# Substitutions in a minibinder directed at a ParB/Sulfiredoxin domain-containing protein

The starting design was a 94-residue minibinder that laid three β-strands against its target, a ParB/Sulfiredoxin domain-containing protein from Erysipelotrichales. No measurements entered this work, and all structures and outcomes were predicted.

Target, possibly one domain of the protein: MKIEAAALSEIQFKECAYPKTLKDSLKRIGLNFPIHVRKLRDGYQCVDGAKRLSAIQQILKEDPAFHKFQSIRILVVETARTAPPYHLHNHH

Starting design: NILKEKGMKEGNLEVELLDLSIRKNYVGFWATIKDKKTGKIIDFDMGIDKKDKRFRRKILRLISSFKKAYKKGDVKKAVKIVLELYEEYKKLNQ

Modelled complex:
């Protein structure tokens, strides 16, 4: 696996709710486990990590210069050739 | 264990599941353990490649057991399972 970096503006994702404690954890330790993305012609599309991206988006809204997320760790994944139209994360 | 090393006491602990992702080739588990009295927190951010030959189905059983304990509010058991997951995770990263 090859981990790369991208700016938040390069990653398409659907905003979603997240616990405040996730945002707090991201501020403390950053993003170690990368956002899984599909490569687009221009940029990326989030496959896994929309909750984390939503939290990062808020962090950067509050502090645009926040150093941990000037670039975001990503992993370009080949979704299975039959990847489902959506993937539900049951985290609650 | 890592809780003792950080000065965290069993009777003061809270556990919170922040993110969990189970996919065909990947498992992600993100949780915190907090000592309510001191405010000390340990963040457990564990990403596991299921294609890794060292991957053990025990990890999936531990996650299932964690979810049950967590839903019941069984803090002692939930904490124990997070620590077991962490030990399994470390084996994959040796």
């Amino acid at each position: 696996m090859k981990i790369e970096a991208a700016a938040l503006s390069e990653i398409q994702f659907k905003e979603c709710a997240y616990p405040k404690t996730l945002k707090d954890s991201l501020k403390r330790i950053g993003l170690n486990f990368p956002i899984h993305v599909r490569k687009l012609r221009d940029g990326y599309q989030c496959v896994d990590g929309a909750k984390r991206l939503s939290a990062i988006q808020q962090i950067l809204k509050e502090d645009p210069a926040f150093h941990k997320f000037q670039s975001i760790r990503i992993l370009v994944v080949e979704t299975a050739r039959t990847a489902p139209p959506y993937h539900l994360h049951n985290h609650h | 264990n890592i809780l003792k090393e950080k000065g965290m006491k069993e009777g003061n602990l809270e556990v919170e599941l922040l993110d969990l992702s189970i996919r065909k080739n990947y498992v992600g588990f993100w949780a915190t353990i907090k000592d309510k009295k001191t405010g000390k927190i340990i963040d457990f951010d564990m990403g596991i490649d299921k294609k890794d030959k060292r991957f053990r189905r025990k990890i999936l059983r531990l996650i299932s057991s964690f979810k049950k304990a967590y839903k019941k509010g069984d803090v002692k058991k939930a904490v124990k399972i997070v620590l077991e997951l962490y030990e399994e995770y470390k084996k994959l990263n040796q």

On the binder's first strand, Glu16 and Leu18 met target Thr21, while Asp19, Ser21 and Arg23 made polar contacts with target Arg52 or Asp48. On the second, Tyr26 lay against target Phe33 and His36, and Trp30 against a target helix. On the third, Ile41 and Asp43 met the same helix, and Asp45 hydrogen-bonded to the backbone of target Phe33. Each trial modified the baseline, meaning the best design up to that point.

Trial 1. With I41Q/D43Y included, the binder was predicted to underperform the baseline by a wide margin. Binder Ile41 had rested against target Arg28, while binder Asp43 had formed a salt bridge with that arginine, hydrogen-bonded to target Ser25 and touched target Ile29. The variant could not be placed reliably. Losing either the nonpolar contact or the charge pair may have contributed.

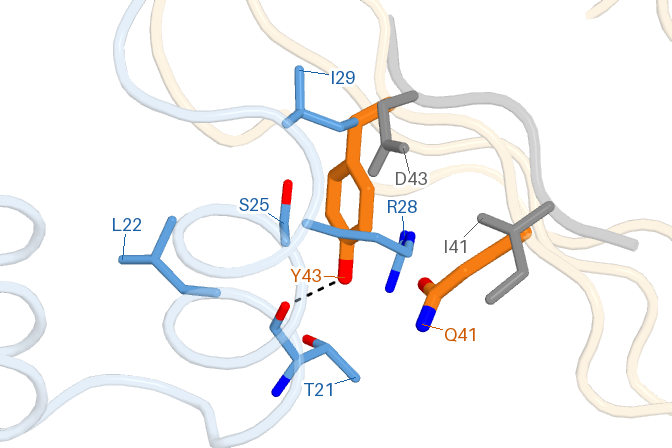
I41Q/D43Y near target Ser25, Arg28 and Ile29, with old side chains in gray, new ones in orange and target residues in blue. The close-ups each come from a single predicted structure, whose polar contacts are dashed; the text counts only contacts that most of the models share.

Trial 2. Judged against the baseline, G47K conferred greatly diminished predicted binding. Gly47, on the binder's third strand, had only grazed target Phe33, and no dependable binding mode emerged with lysine. There may have been too little room there for a long, charged side chain.

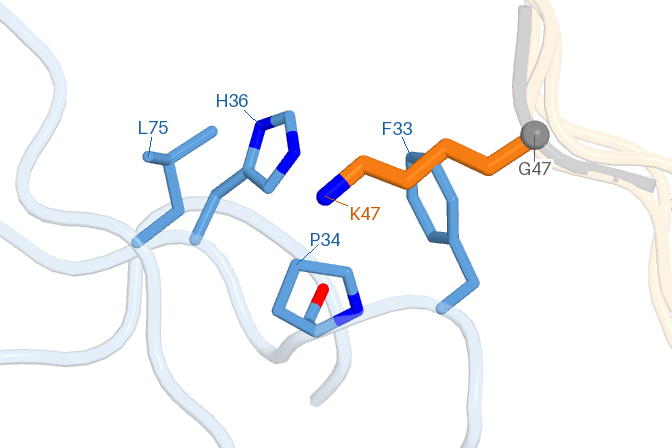
G47K overlaid on the baseline pose, with target Phe33, Pro34 and His36.

Trial 3. R23N/D43E seemed to diminish computed affinity sharply. Binder Arg23 had lain against target Val47 and formed a salt bridge with target Asp48, which neutral asparagine could not reproduce. Glutamate kept the charge at binder position 43 but lengthened the side chain. The modelled complex was uncertain, and this trial did not separate the two effects.

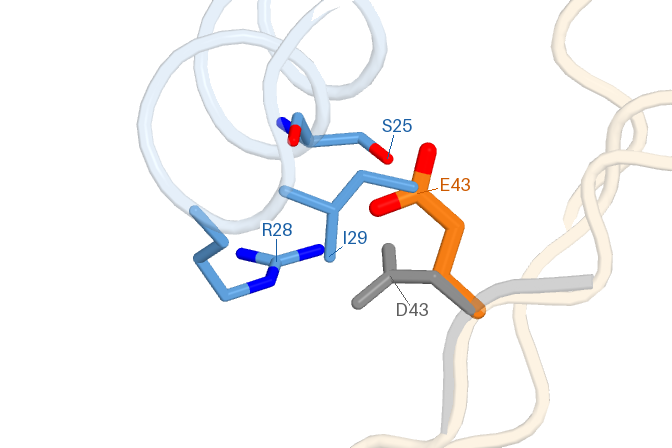
D43E from R23N/D43E overlaid on the baseline pose, with target Ser25, Arg28 and Ile29.

Trial 4. D43E alone was expected to leave the binder far less able to bind than the baseline. One extra methylene sufficed to make its placement unreliable, suggesting that aspartate's shorter reach suited simultaneous bonding to target Ser25 and Arg28. This substitution could account for the preceding result, leaving the effect of R23N unknown.

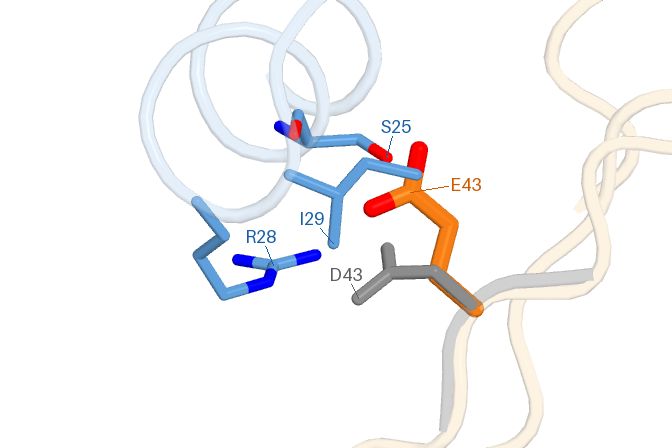
D43E overlaid on the baseline pose, with target Ser25, Arg28 and Ile29.

Trial 5. Against the target, the E10P form was predicted to perform far better than the baseline, and it was carried forward. Neither glutamate nor proline made lasting target contact from this binder loop. The binder shifted, however, and its Trp30 gained contact with target Leu31. Proline restricts the backbone and may have acted indirectly through the loop's shape.

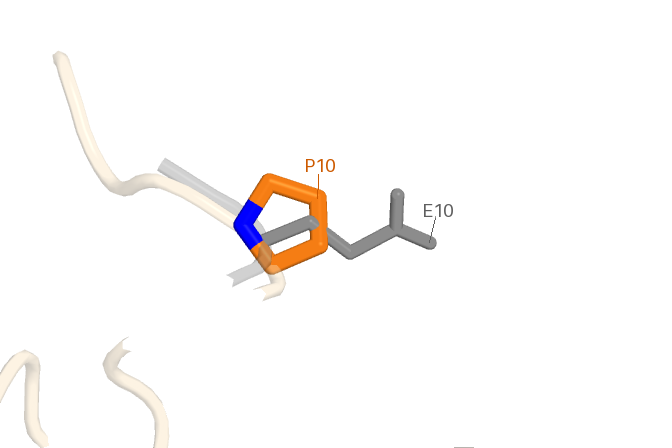
E10P, with no target residue near enough to be drawn.

Trial 6. Carrying L18W/G47I, the binder was severely impaired in modelled binding relative to the new baseline. Binder Leu18 had nestled against target Thr21 and Leu22, and binder Gly47 had skimmed target Phe33. The variant found no convincing fit. Both substitutions added bulk, so crowding at either site was plausible.

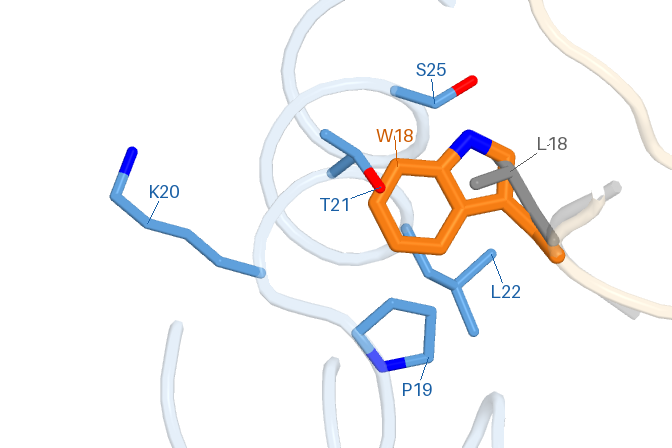
L18W overlaid on the baseline pose, with target Pro19, Thr21 and Leu22.

Trial 7. With L18F/D43Y present, the binder was expected to fall far short of the baseline. Aromatic rings replaced the leucine beside target Thr21 and Leu22 and the aspartate paired with target Arg28, and the binder's position became uncertain. The result fitted the earlier sensitivity of binder position 43, although neither substitution was isolated.

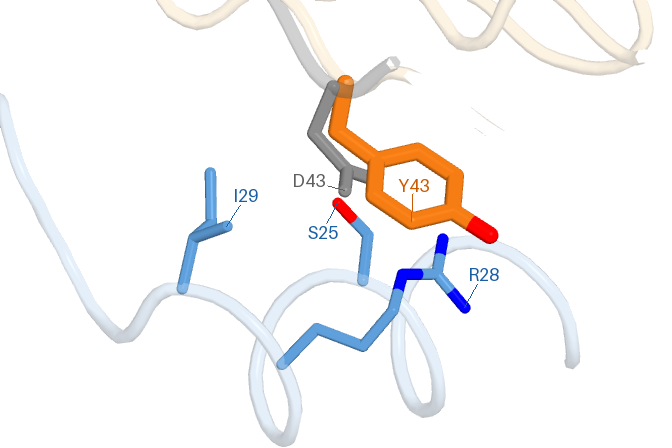
D43Y overlaid on the baseline pose, with target Ser25, Arg28 and Ile29.

Trial 8. Compared with the baseline, I41K conferred much weaker predicted binding. Binder Ile41 had offered a nonpolar surface to target Arg28, whereas lysine yielded no trustworthy complex. Removing that surface and placing a positive charge beside the arginine may both have been costly.

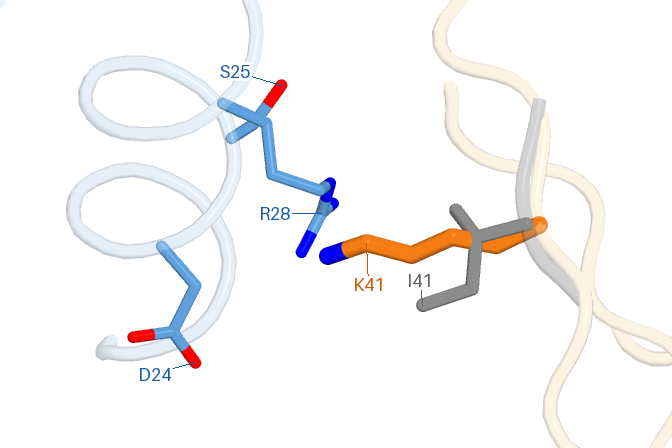
I41K overlaid on the baseline pose, with target Asp24, Ser25 and Arg28.

Trial 9. D45Y appeared to lower computed affinity far below that of the baseline. In the shifted pose, binder Asp45 had touched target Asn32 and made hydrogen bonds to it that involved backbone atoms. Tyrosine lay against target Asn32 and Phe33 without those bonds. Binder Tyr89 also lost a hydrogen bond to target Asn32, and binder Trp30 lost contact with target Leu31. Aromatic packing apparently could not compensate for this polar network.

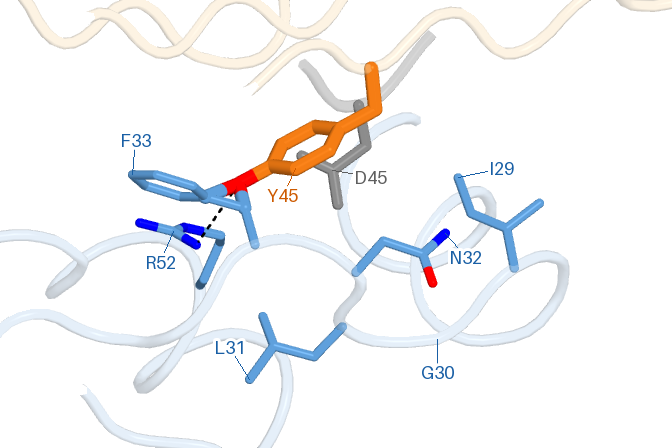
D45Y with target Leu31, Asn32 and Phe33.

Trial 10. D19L was predicted to leave the binder less able to bind than the baseline. The salt bridge from binder Asp19 to target Arg52 gave way to leucine packing against target Leu22 and Arg52. The charge pair was probably worth more than the added nonpolar contact.

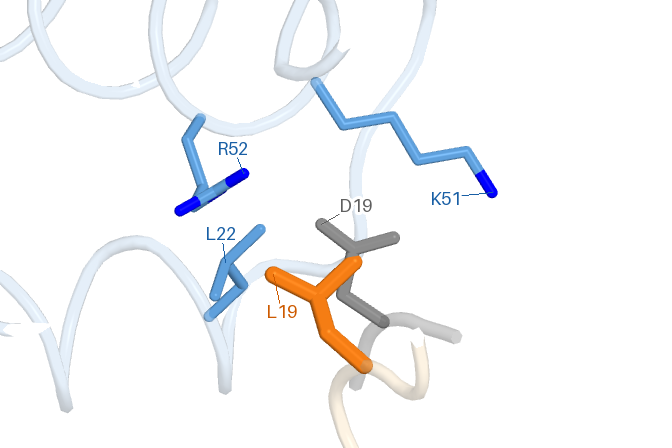
D19L with target Leu22, Lys51 and Arg52.

Trial 11. In the predictions, the D43I form performed far worse than the baseline. Isoleucine might have suited nearby target Ile29, but it could not replace aspartate's bonds to target Ser25 and Arg28, and no reliable arrangement emerged. Together with the glutamate and tyrosine variants, this suggested that binder position 43 needed both negative charge and short reach.

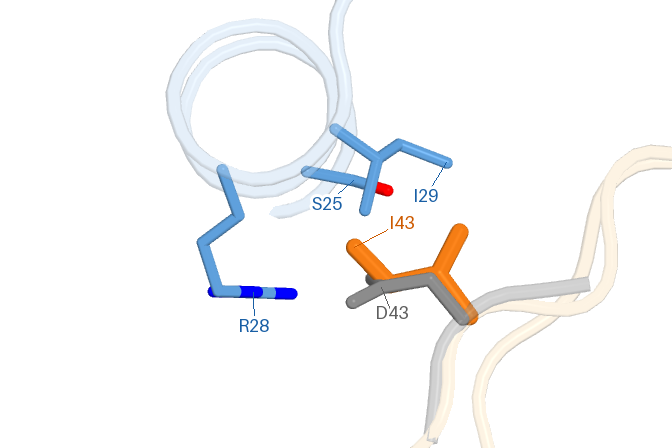
D43I overlaid on the baseline pose, with target Ser25, Arg28 and Ile29.

Trial 12. Carrying T32V/K68R, the binder was improved in predicted binding, and both substitutions joined E10P in the baseline. Thr32, on the binder's second strand, had brushed target Ser25 and Arg28; valine, similar in shape but nonpolar, also brushed target Thr21. Position 68, in the binder's second helix, made no persistent target contact with either side chain. Elsewhere, binder Arg23 gained a hydrogen bond to target His36, and binder Asp45 gained contact with target Phe33. Binder Tyr26 left that phenylalanine, while binder Trp30 lost its hydrogen bond to target Ser25 and its contact with target Leu31. These mixed changes offered no clear explanation, and neither substitution could be credited alone.

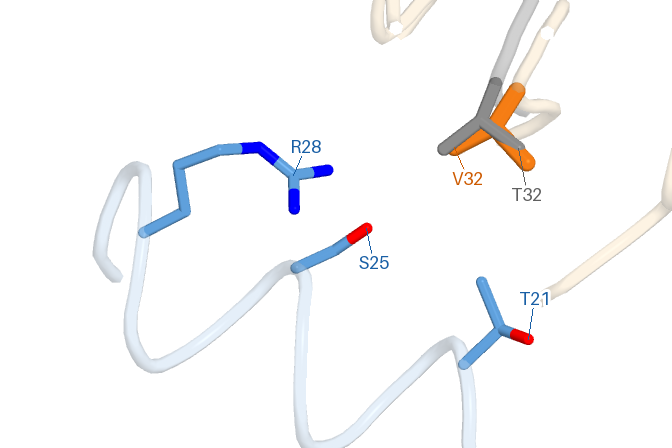
T32V with target Thr21, Ser25 and Arg28.

Trial 13. With S21T included, the binder was predicted to trail far behind the updated baseline. Ser21, on the binder's first strand, had hydrogen-bonded to target Asp48. Threonine retained a hydroxyl, yet the variant could not be positioned with confidence. Its extra methyl group may have crowded the site or turned the hydroxyl away.

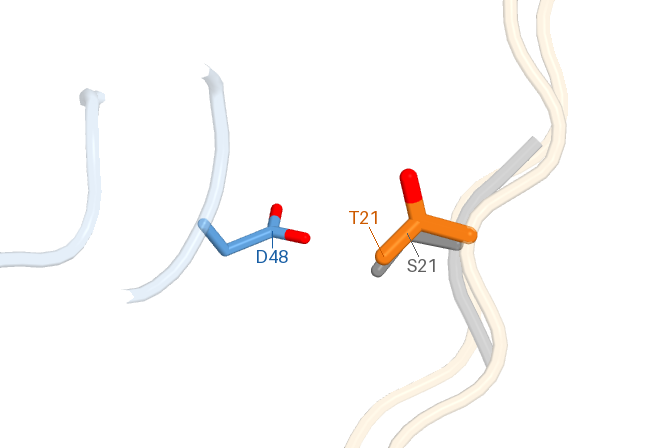
S21T overlaid on the baseline pose, with target Asp48.

Trial 14. Judged against the baseline, W30Y/D52S conferred greatly reduced modelled binding. Binder Trp30 had spanned target Leu22, Ser25, Leu26, Ile29 and Arg52, whereas Asp52, in a binder loop, had no regular partner on the target. The variant lacked a well-defined binding mode, and the earlier contacts made the loss of tryptophan the likelier cause.

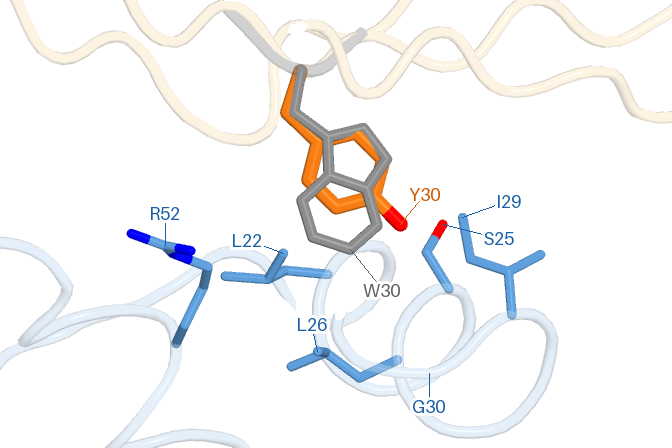
W30Y from W30Y/D52S overlaid on the baseline pose, with target Leu22, Leu26, Ile29 and Arg52.

Trial 15. W30Y alone seemed to diminish predicted affinity steeply relative to the baseline. The complex again became uncertain, so D52S was not needed for that loss. Tyrosine's smaller ring and polar hydroxyl presumably covered target Leu22, Leu26 and Ile29 less well than the broad indole had.

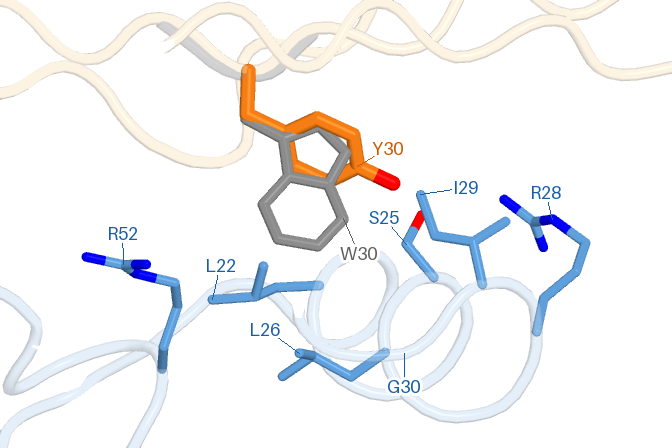
W30Y overlaid on the baseline pose, with target Leu22, Ser25, Leu26, Ile29 and Arg52.

Trial 16. Against the target, the K50P form was computed to perform worse than the baseline. This binder loop position had no sustained target contact before or after, so contacts did not explain the result. Proline may have imposed an unfavorable backbone shape.

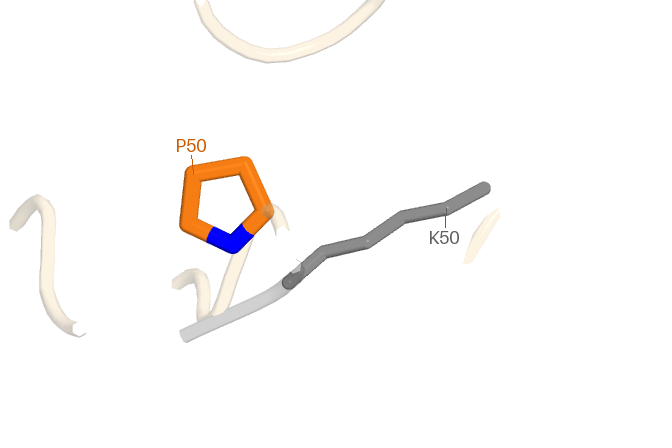
K50P, with no target residue near enough to be drawn.

The best design overall carried E10P/T32V/K68R. It was predicted to bind far better than the starting design, and its interface was modelled with confidence.

Final design: NILKEKGMKPGNLEVELLDLSIRKNYVGFWAVIKDKKTGKIIDFDMGIDKKDKRFRRKILRLISSFKRAYKKGDVKKAVKIVLELYEEYKKLNQ

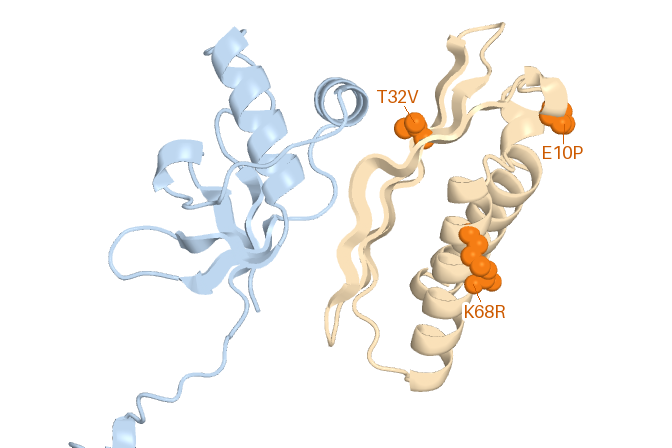
The final complex, with the target in pale blue, the binder in pale orange and the E10P/T32V/K68R side chains as orange spheres.

The predictions favored a nonpolar center surrounded by closely fitted polar contacts. At the center, binder Trp30 covered target Leu22, Leu26 and Ile29, with binder Leu18 beside target Thr21 and Leu22. Short acidic side chains suited binder position 43 against target Ser25 and Arg28, position 19 against target Lys51 and Arg52, and position 45 against target Asn32 and Phe33. Binder Ser21 supplied a compact hydrogen-bond partner for target Asp48. Binder Glu16 at target Thr21, and binder Arg23 and Tyr26 at target His36, completed the interface, although none was varied alone.

The predictions disfavored lysine at binder positions 41 and 47, replacing the interface aspartates with nonpolar or aromatic residues, and even the conservative substitutions D43E, S21T and W30Y. Predicted gains came from positions with little or no direct target contact, though proline helped at binder position 10 and hurt at position 50. The favored designs all kept the tryptophan, serine and aspartates that carried the interface.